Mutating a minibinder against a HipA N-terminal subdomain 1 domain-containing protein

The target was a HipA N-terminal subdomain 1 domain-containing protein from Eubacteriales.

Target sequence: MSTDDYLYLTWRPPNGKIYYIVGTLSKKEHFEFAYGHAVDDAIKNGFTPLISFPDLNKVYKSKDMFPAFACRLPDKNRRDIENILQKYGMTEYDEYEFLKRSGARLPIDTLWFIEPQPVRFEGFKNEN

Starting minibinder: QLSKRTIDIIIDIQKKNGTFSYKIAAELRKNPSEKGVLETLKKHLSPADVQQIYIDLKEKLSQ

Computed backbone of the complex, before any changes:
Amino acid sequence: MSTDDYLYLTWRPPNGKIYYIVGTLSKKEHFEFAYGHAVDDAIKNGFTPLISFPDLNKVYKSKDMFPAFACRLPDKNRRDIENILQKYGMTEYDEYEFLKRSGARLPIDTLWFIEPQPVRFEGFKNEN
Amino acid sequence: QLSKRTIDIIIDIQKKNGTFSYKIAAELRKNPSEKGVLETLKKHLSPADVQQIYIDLKEKLSQ
Repeated sequence: MSTDDYLYLTWRPPNGKIYYIVGTLSKKEHFEFAYGHAVDDAIKNGFTPLISFPDLNKVYKSKDMFPAFACRLPDKNRRDIENILQKYGMTEYDEYEFLKRSGARLPIDTLWFIEPQPVRFEGFKNEN
Repeated sequence: QLSKRTIDIIIDIQKKNGTFSYKIAAELRKNPSEKGVLETLKKHLSPADVQQIYIDLKEKLSQ
């Protein structure tokens, strides 16, 4: 069975009400990262492309999780790592699952990962 | 059915996001049901672009 397994990297501008899906991280036989169309508008609103991914048009590929994302996670060698994993419902340290479950938010920026969400264009009641 | 106003907002969002085309706009106007709009967007745009339109629409409608 084919399943799509990917996360959106999001960014929120200072004082902004919306966030931008600046890129997509995909889990296939290898990891892939690419910026999306929204990155151009995000840049106009203050987003700086990630140092590890300077080419806005390239699909980056790696067998291992990109260090730029892995560094956002708790260190796997922490004394309390098993408690942290249990908090997220994990039985082993898996970087992709950790990004998915934690969002990998840091206090120093407004970058985080989200899973694709159901898109529902709720019908406006026709008000006449 | 999504109202003409909501369809116009979606189109305006696409123009801002760089995902606009006259073909998509015409198809949206011809198929204005909730399902029709979603299928039209998914047919022409990446999942990320569809998600961004959804995010922007929700914010616009909450104002």

Nothing here rests on binding measurements, as every structure and outcome is a prediction.

Step 1. Q51->M lowered predicted affinity relative to the starting design. In the binder's fourth helix, Q51 lay against target Y8, I21 and Q117 and hydrogen-bonded to the Q117 backbone. Methionine has a similar reach but no amide, so losing that bond probably mattered. The variant could not be placed reliably on the target, and the starting design remained the running best.

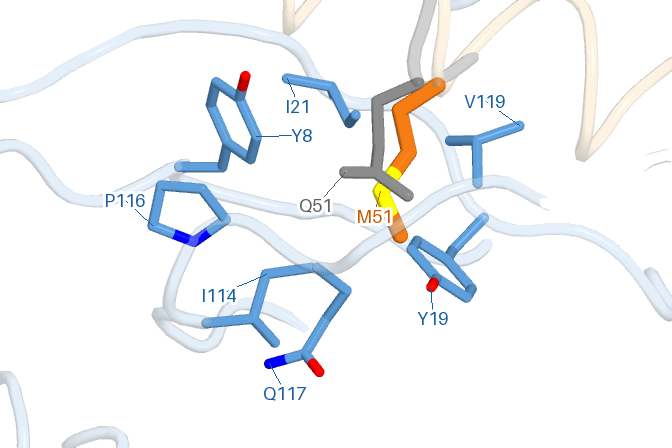
Q51->M near target Y8, I21 and Q117, with the old side chain in gray, the new one in orange and target residues in blue. Throughout, dashed lines are the polar contacts of just the one model drawn; the text follows the consensus of the predictions, so the two can differ.

Step 2. With Q52->S, the design was expected to be a weaker binder. Q52, also in helix 4, had hydrogen-bonded to the backbone of target Y19 and I21 while touching Y20 and A38. Serine is polar too, but probably too short to span the same gap. Its position in the complex was uncertain, and glutamine stayed.

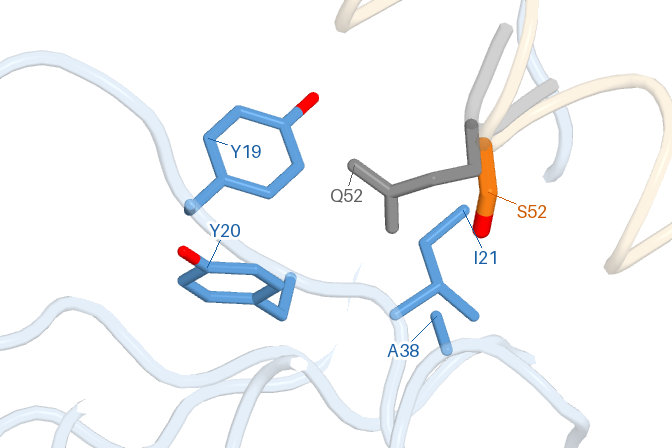
Q52->S beside target Y19, Y20, I21 and A38.

Step 3. Q51->K was predicted to be severely damaging and was dropped. No dependable binding arrangement emerged. Lysine can donate hydrogen bonds, but it would bring a positive charge against target Y8 and I21, a partly nonpolar site that a neutral amide presumably suited better.

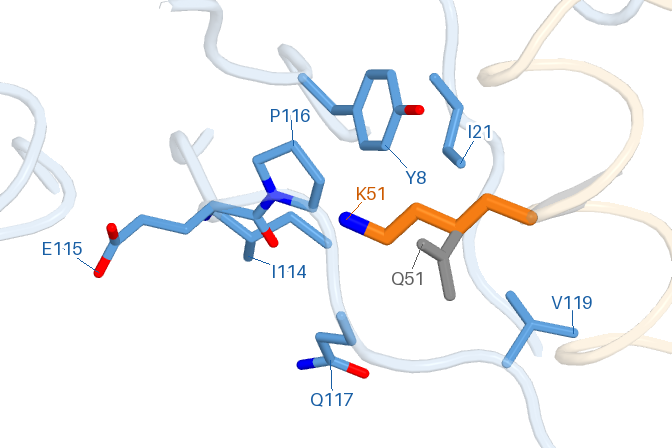
Q51->K, superimposed on the earlier design's pose, with target Y8, I21 and Q117.

Step 4. Predicted affinity fell sharply with A48->K. Early in helix 4, A48 rested against target Y8 and hydrogen-bonded to it through the binder backbone. Such a bond needs a close approach, which a long side chain may have obstructed. The model could not settle on a complex, and alanine was retained.

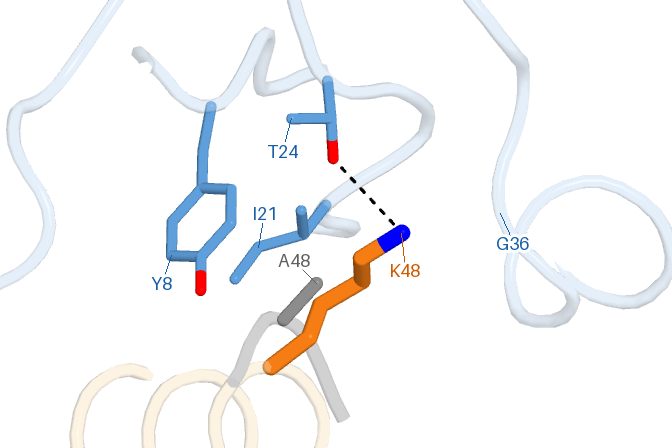
A48->K with target Y8, I21, T24 and G36.

Step 5. The pair I10->M/Q51->N was predicted to be damaging and was discarded. I10, in helix 1, had only grazed target F121. Asparagine kept the amide of Q51 but was one carbon shorter, perhaps leaving the target's Q117 backbone out of reach. With two mutations and no trustworthy pose, neither could be blamed individually.

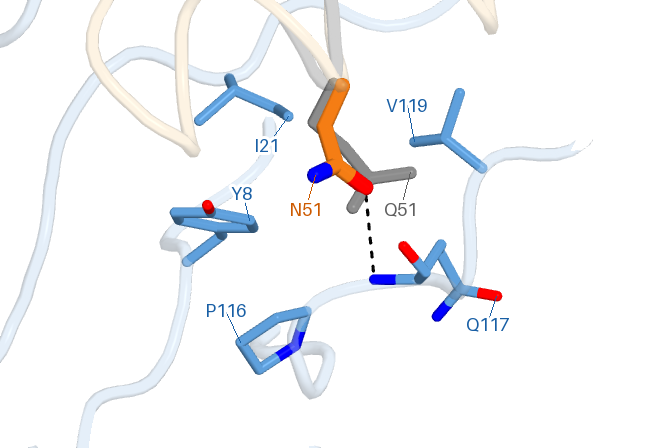
Q51->N among target Y8, I21, P116 and Q117.

Step 6. S3->G/V50->W gave what was expected to be a much weaker binder, and neither mutation was kept. S3, in the binder's opening loop, had marginal contact with target F124, while V50 in helix 4 sat against target V119. Tryptophan may have overfilled a site suited to valine, and glycine may have loosened the loop. The docking was too uncertain to distinguish these possibilities.

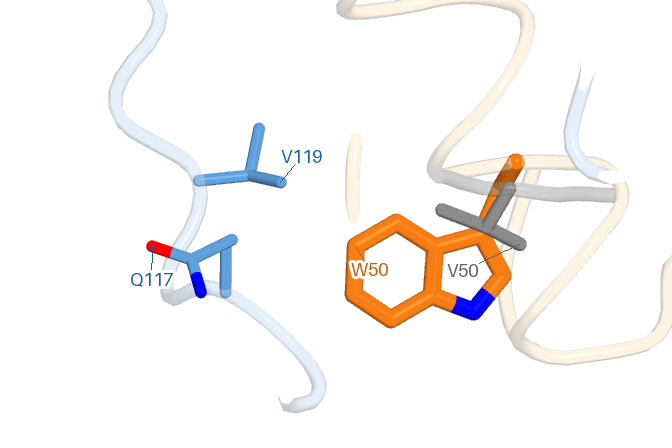
V50->W next to target Q117 and V119.

Step 7. L41->R brought predicted affinity down. From helix 3, L41 joined binder L2, V37, L38, Y54 and L57 in contacting target F121. Putting a charge into this largely hydrophobic group was plausibly costly, although the variant had no well-defined pose in which to check. Leucine stayed.

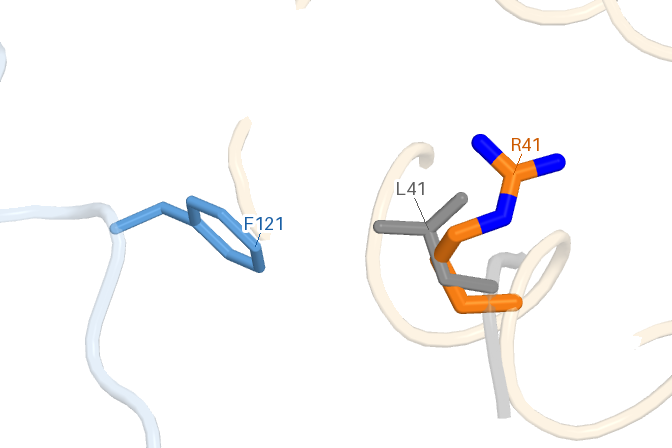
L41->R beside target F121.

Step 8. I10->A/L38->P was expected to weaken binding and was set aside. L38, in helix 3, had touched target V119 and F121. Proline lacks the backbone NH that a helix needs and could have distorted this segment, while alanine removed bulk from helix 1. The complex was left unresolved, as was each mutation's share of the loss.

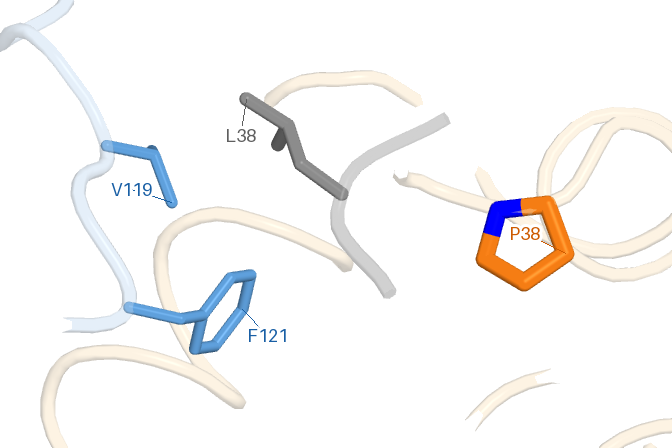
L38->P, overlaid on the earlier design's pose, with target V119 and F121.

Step 9. For A48->I/E59->R, predicted affinity fell steeply, with no reliable placement on the target. Like lysine in step 4, isoleucine added bulk where binder A48 had closely approached target Y8. E59, later in helix 4, had lain against target K17 and I18, so arginine risked repelling that lysine. Either change could have contributed, and the starting design was still the running best.

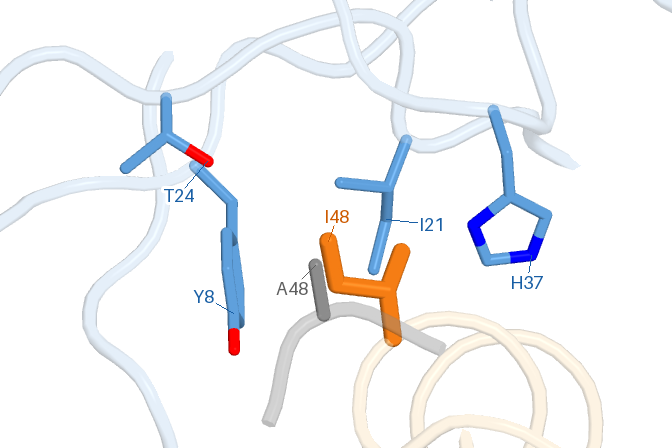
A48->I near target Y8, I21, T24 and H37.

Step 10. L38->N/Q52->L was predicted to be highly damaging and was rejected. Asparagine shortened the side chain facing target V119 and F121 and made it polar. Leucine could not reproduce the hydrogen bonds from Q52 to the backbone of target Y19 and I21. The loss agreed with step 2, but an uncertain pose and a second mutation prevented a firm attribution.

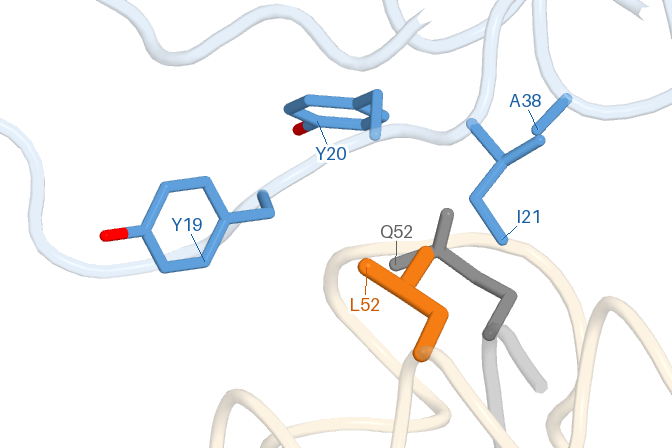
Q52->L alongside target Y19, Y20, I21 and A38.

Step 11. Predicted affinity rose greatly with Q14->A/D56->E, which became the running best. Neither residue at position 14, in helix 1, made steady contact with the target, though alanine generally favors helices. In helix 4, the longer E56 settled against target I18, which D56 had only brushed, despite lying near the like charge of target D41. Binder Y54 gained a hydrogen bond to the target's R120 backbone, binder L57 and K58 reached target F124, and the backbone bond from binder P47 to target Y8 was lost. Better seating of helix 4 was a plausible explanation, but neither mutation was tested alone.

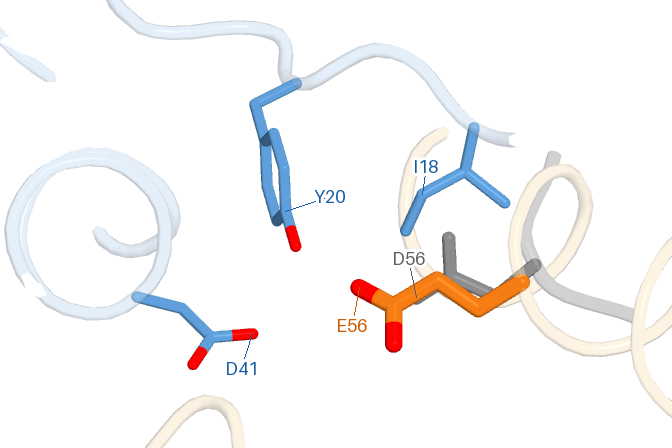
D56->E with target I18, Y20 and D41.

Step 12. N17->L was predicted to be advantageous and joined the running best. Binder N17, in helix 1, had skimmed target H37 and D41. Leucine instead made a definite contact with A38 in the same target helix. The gain probably came from a larger side chain covering that small nonpolar residue.

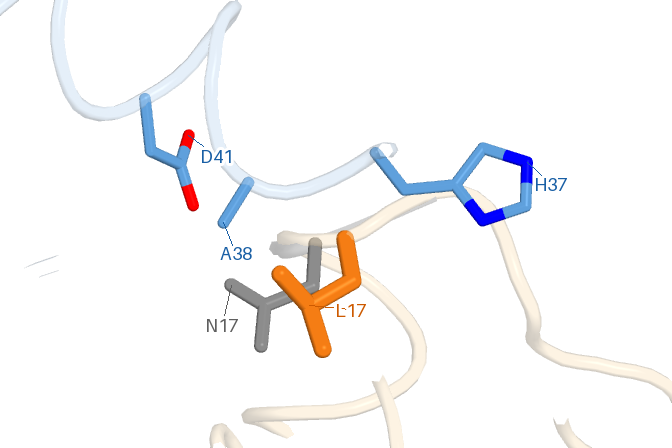
N17->L facing target H37, A38 and D41.

Step 13. D49->H/I55->V was expected to bind far more weakly than the running best and was not adopted. Both positions were in helix 4, where D49 had hydrogen-bonded to target H37 and I55 had covered target I18, Y19 and I21. Histidine may have disrupted the bond, and valine offered less nonpolar surface. No convincing complex was obtained, and the two effects could not be separated.

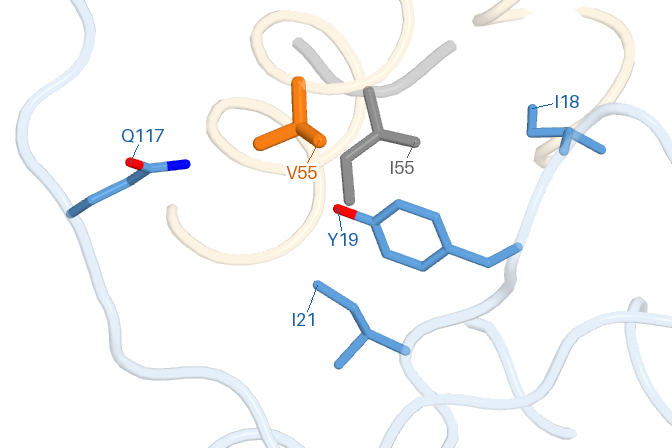
I55->V near target I18, Y19 and I21.

Step 14. Q52->Y caused a large fall in predicted affinity, so glutamine again stayed. The variant's binding mode was unclear, but a rigid ring would be unlikely to reproduce the amide's bonds to the backbone of target Y19 and I21. Together with the serine and leucine variants, this suggested that the site needed both glutamine's length and its polar tip.

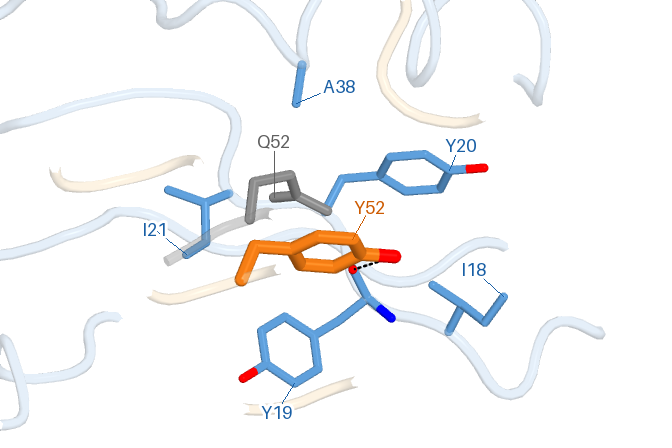
Q52->Y among target I18, Y19, Y20, I21 and A38.

Step 15. L17->H/L57->Q was expected to be a stronger binder and became the running best. Binder H17 kept the contact with target A38 and added one with D41, an acidic neighbor that may suit a polar ring. In helix 4, Q57 still touched target F121 but exchanged leucine's F124 contact for a hydrogen bond to the E122 backbone. The binder's opening loop also engaged, with Q1 and S3 forming backbone-to-backbone bonds to target K125 and G123, and L2 reaching E122. Binder E34, L38 and I55 lost contacts with target E122, F121 and I18, respectively. The new hydrogen bonds may have outweighed those losses, though the credit belonged to the pair.

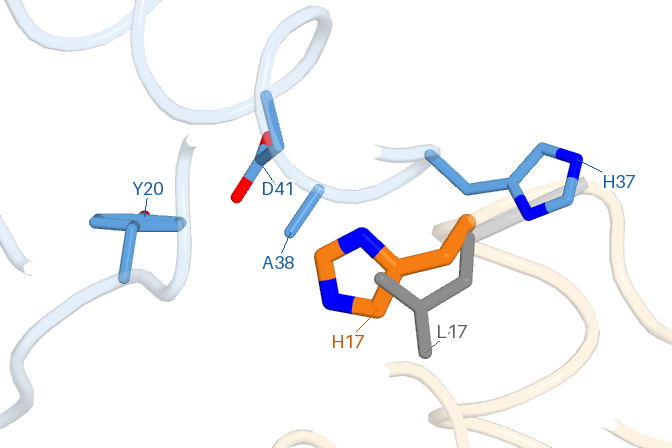
L17->H beside target Y20, H37, A38 and D41.

Step 16. Predicted affinity dropped with E59->K, which was not carried forward. Lysine touched target K17 and I18 just as glutamate had, so the contacts alone did not explain the result. Reversing the charge beside the target's K17 was a likely cause, consistent with the arginine-containing variant in step 9.

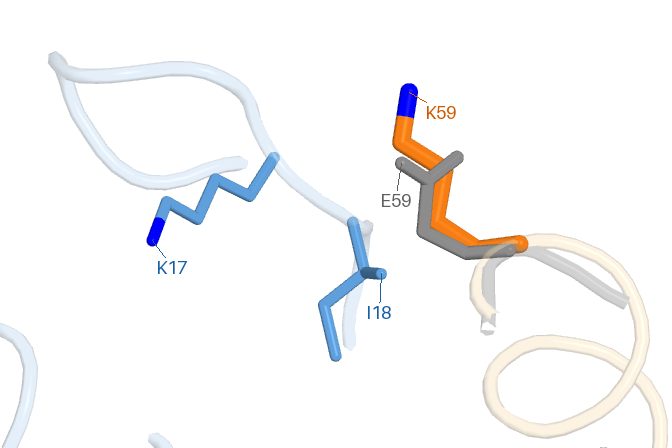
E59->K next to target K17 and I18.

Step 17. S3->P was predicted to be tolerated, with essentially no change in affinity. Proline gave up serine's hydrogen bonds to target G123 and its contact with K125, lying against G123 and E127 instead. Binder Q1 and T6 lost their bonds to the target backbone, and L2 left target F124. Meanwhile, binder R5 and I9 reached F124, and R5 formed a salt bridge with target E127. The exchanges appeared to balance, and the running best kept serine.

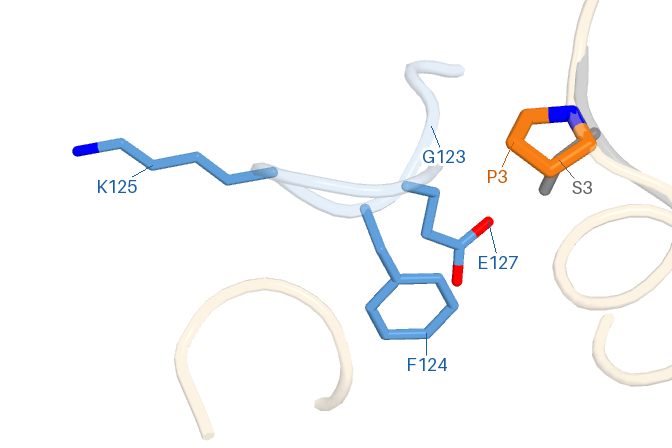
S3->P with target G123, F124, K125 and E127.

Step 18. L38->R/P47->A left predicted affinity about level, so the running best stood. Binder R38 preserved the contact with target V119, added a hydrogen bond to its backbone and reached F121. Arginine's long carbon chain may have stood in for leucine in a way that proline and asparagine could not. A47, in helix 4, kept a backbone bond to target Y8 that P47 had by then regained. Binder E34 also bonded to the target's F121 backbone, but these additions brought no clear benefit.

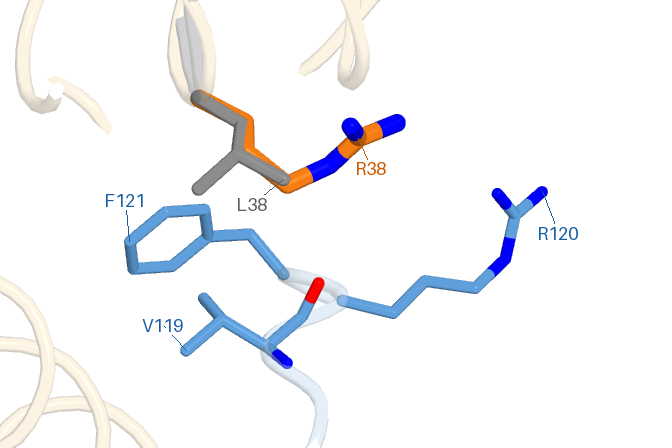
L38->R near target V119, R120 and F121.

The best design overall came from step 15 and differed from the start by Q14->A/N17->H/D56->E/L57->Q. Its interface was modelled with confidence, and it was expected to be a much stronger binder than the starting design.

Final minibinder: QLSKRTIDIIIDIAKKHGTFSYKIAAELRKNPSEKGVLETLKKHLSPADVQQIYIEQKEKLSQ

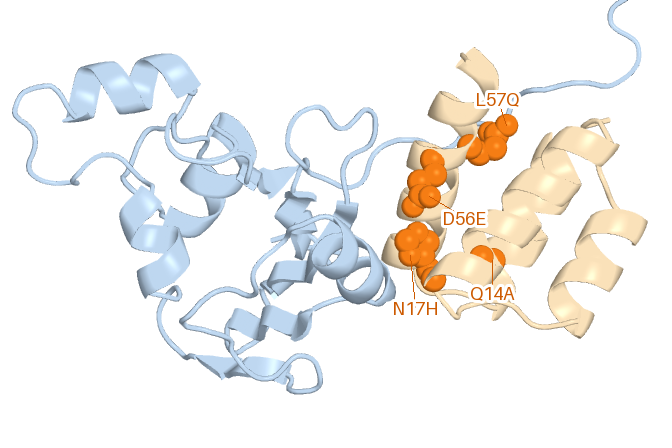
The whole final complex, with the target in pale blue, the binder in pale orange and side chains that differ from the start as orange spheres.

The predictions favored a binder whose fourth helix carried much of the interface. Glutamine was preferred at binder positions 51 and 52, where it reached the backbone of target Q117 and of Y19 and I21, respectively. Position 48 appeared to need a small side chain against target Y8, and position 59 did better with glutamate than with a positive residue beside target K17. Binder D49 at target H37, V50 at V119 and I55 at Y19 and I21 also looked worth preserving, although each was changed only as part of a pair.

Around target F121, the predictions favored a largely hydrophobic surround, including binder L2, I10, V37, L41, I53 and Y54. At binder position 17, leucine or histidine covered target A38. Binder E56 against target I18 and Q57 bonding to the target's E122 backbone each belonged to a favorable pair, as did A14 away from the interface. Binder position 3 accepted proline, and position 38 accepted arginine alongside A47, without a predicted gain. The changes to avoid were replacing binder Q51 or Q52, adding bulk at 48, placing a positive charge at 41 or 59 and, less certainly, putting tryptophan at 50 or proline or asparagine at 38.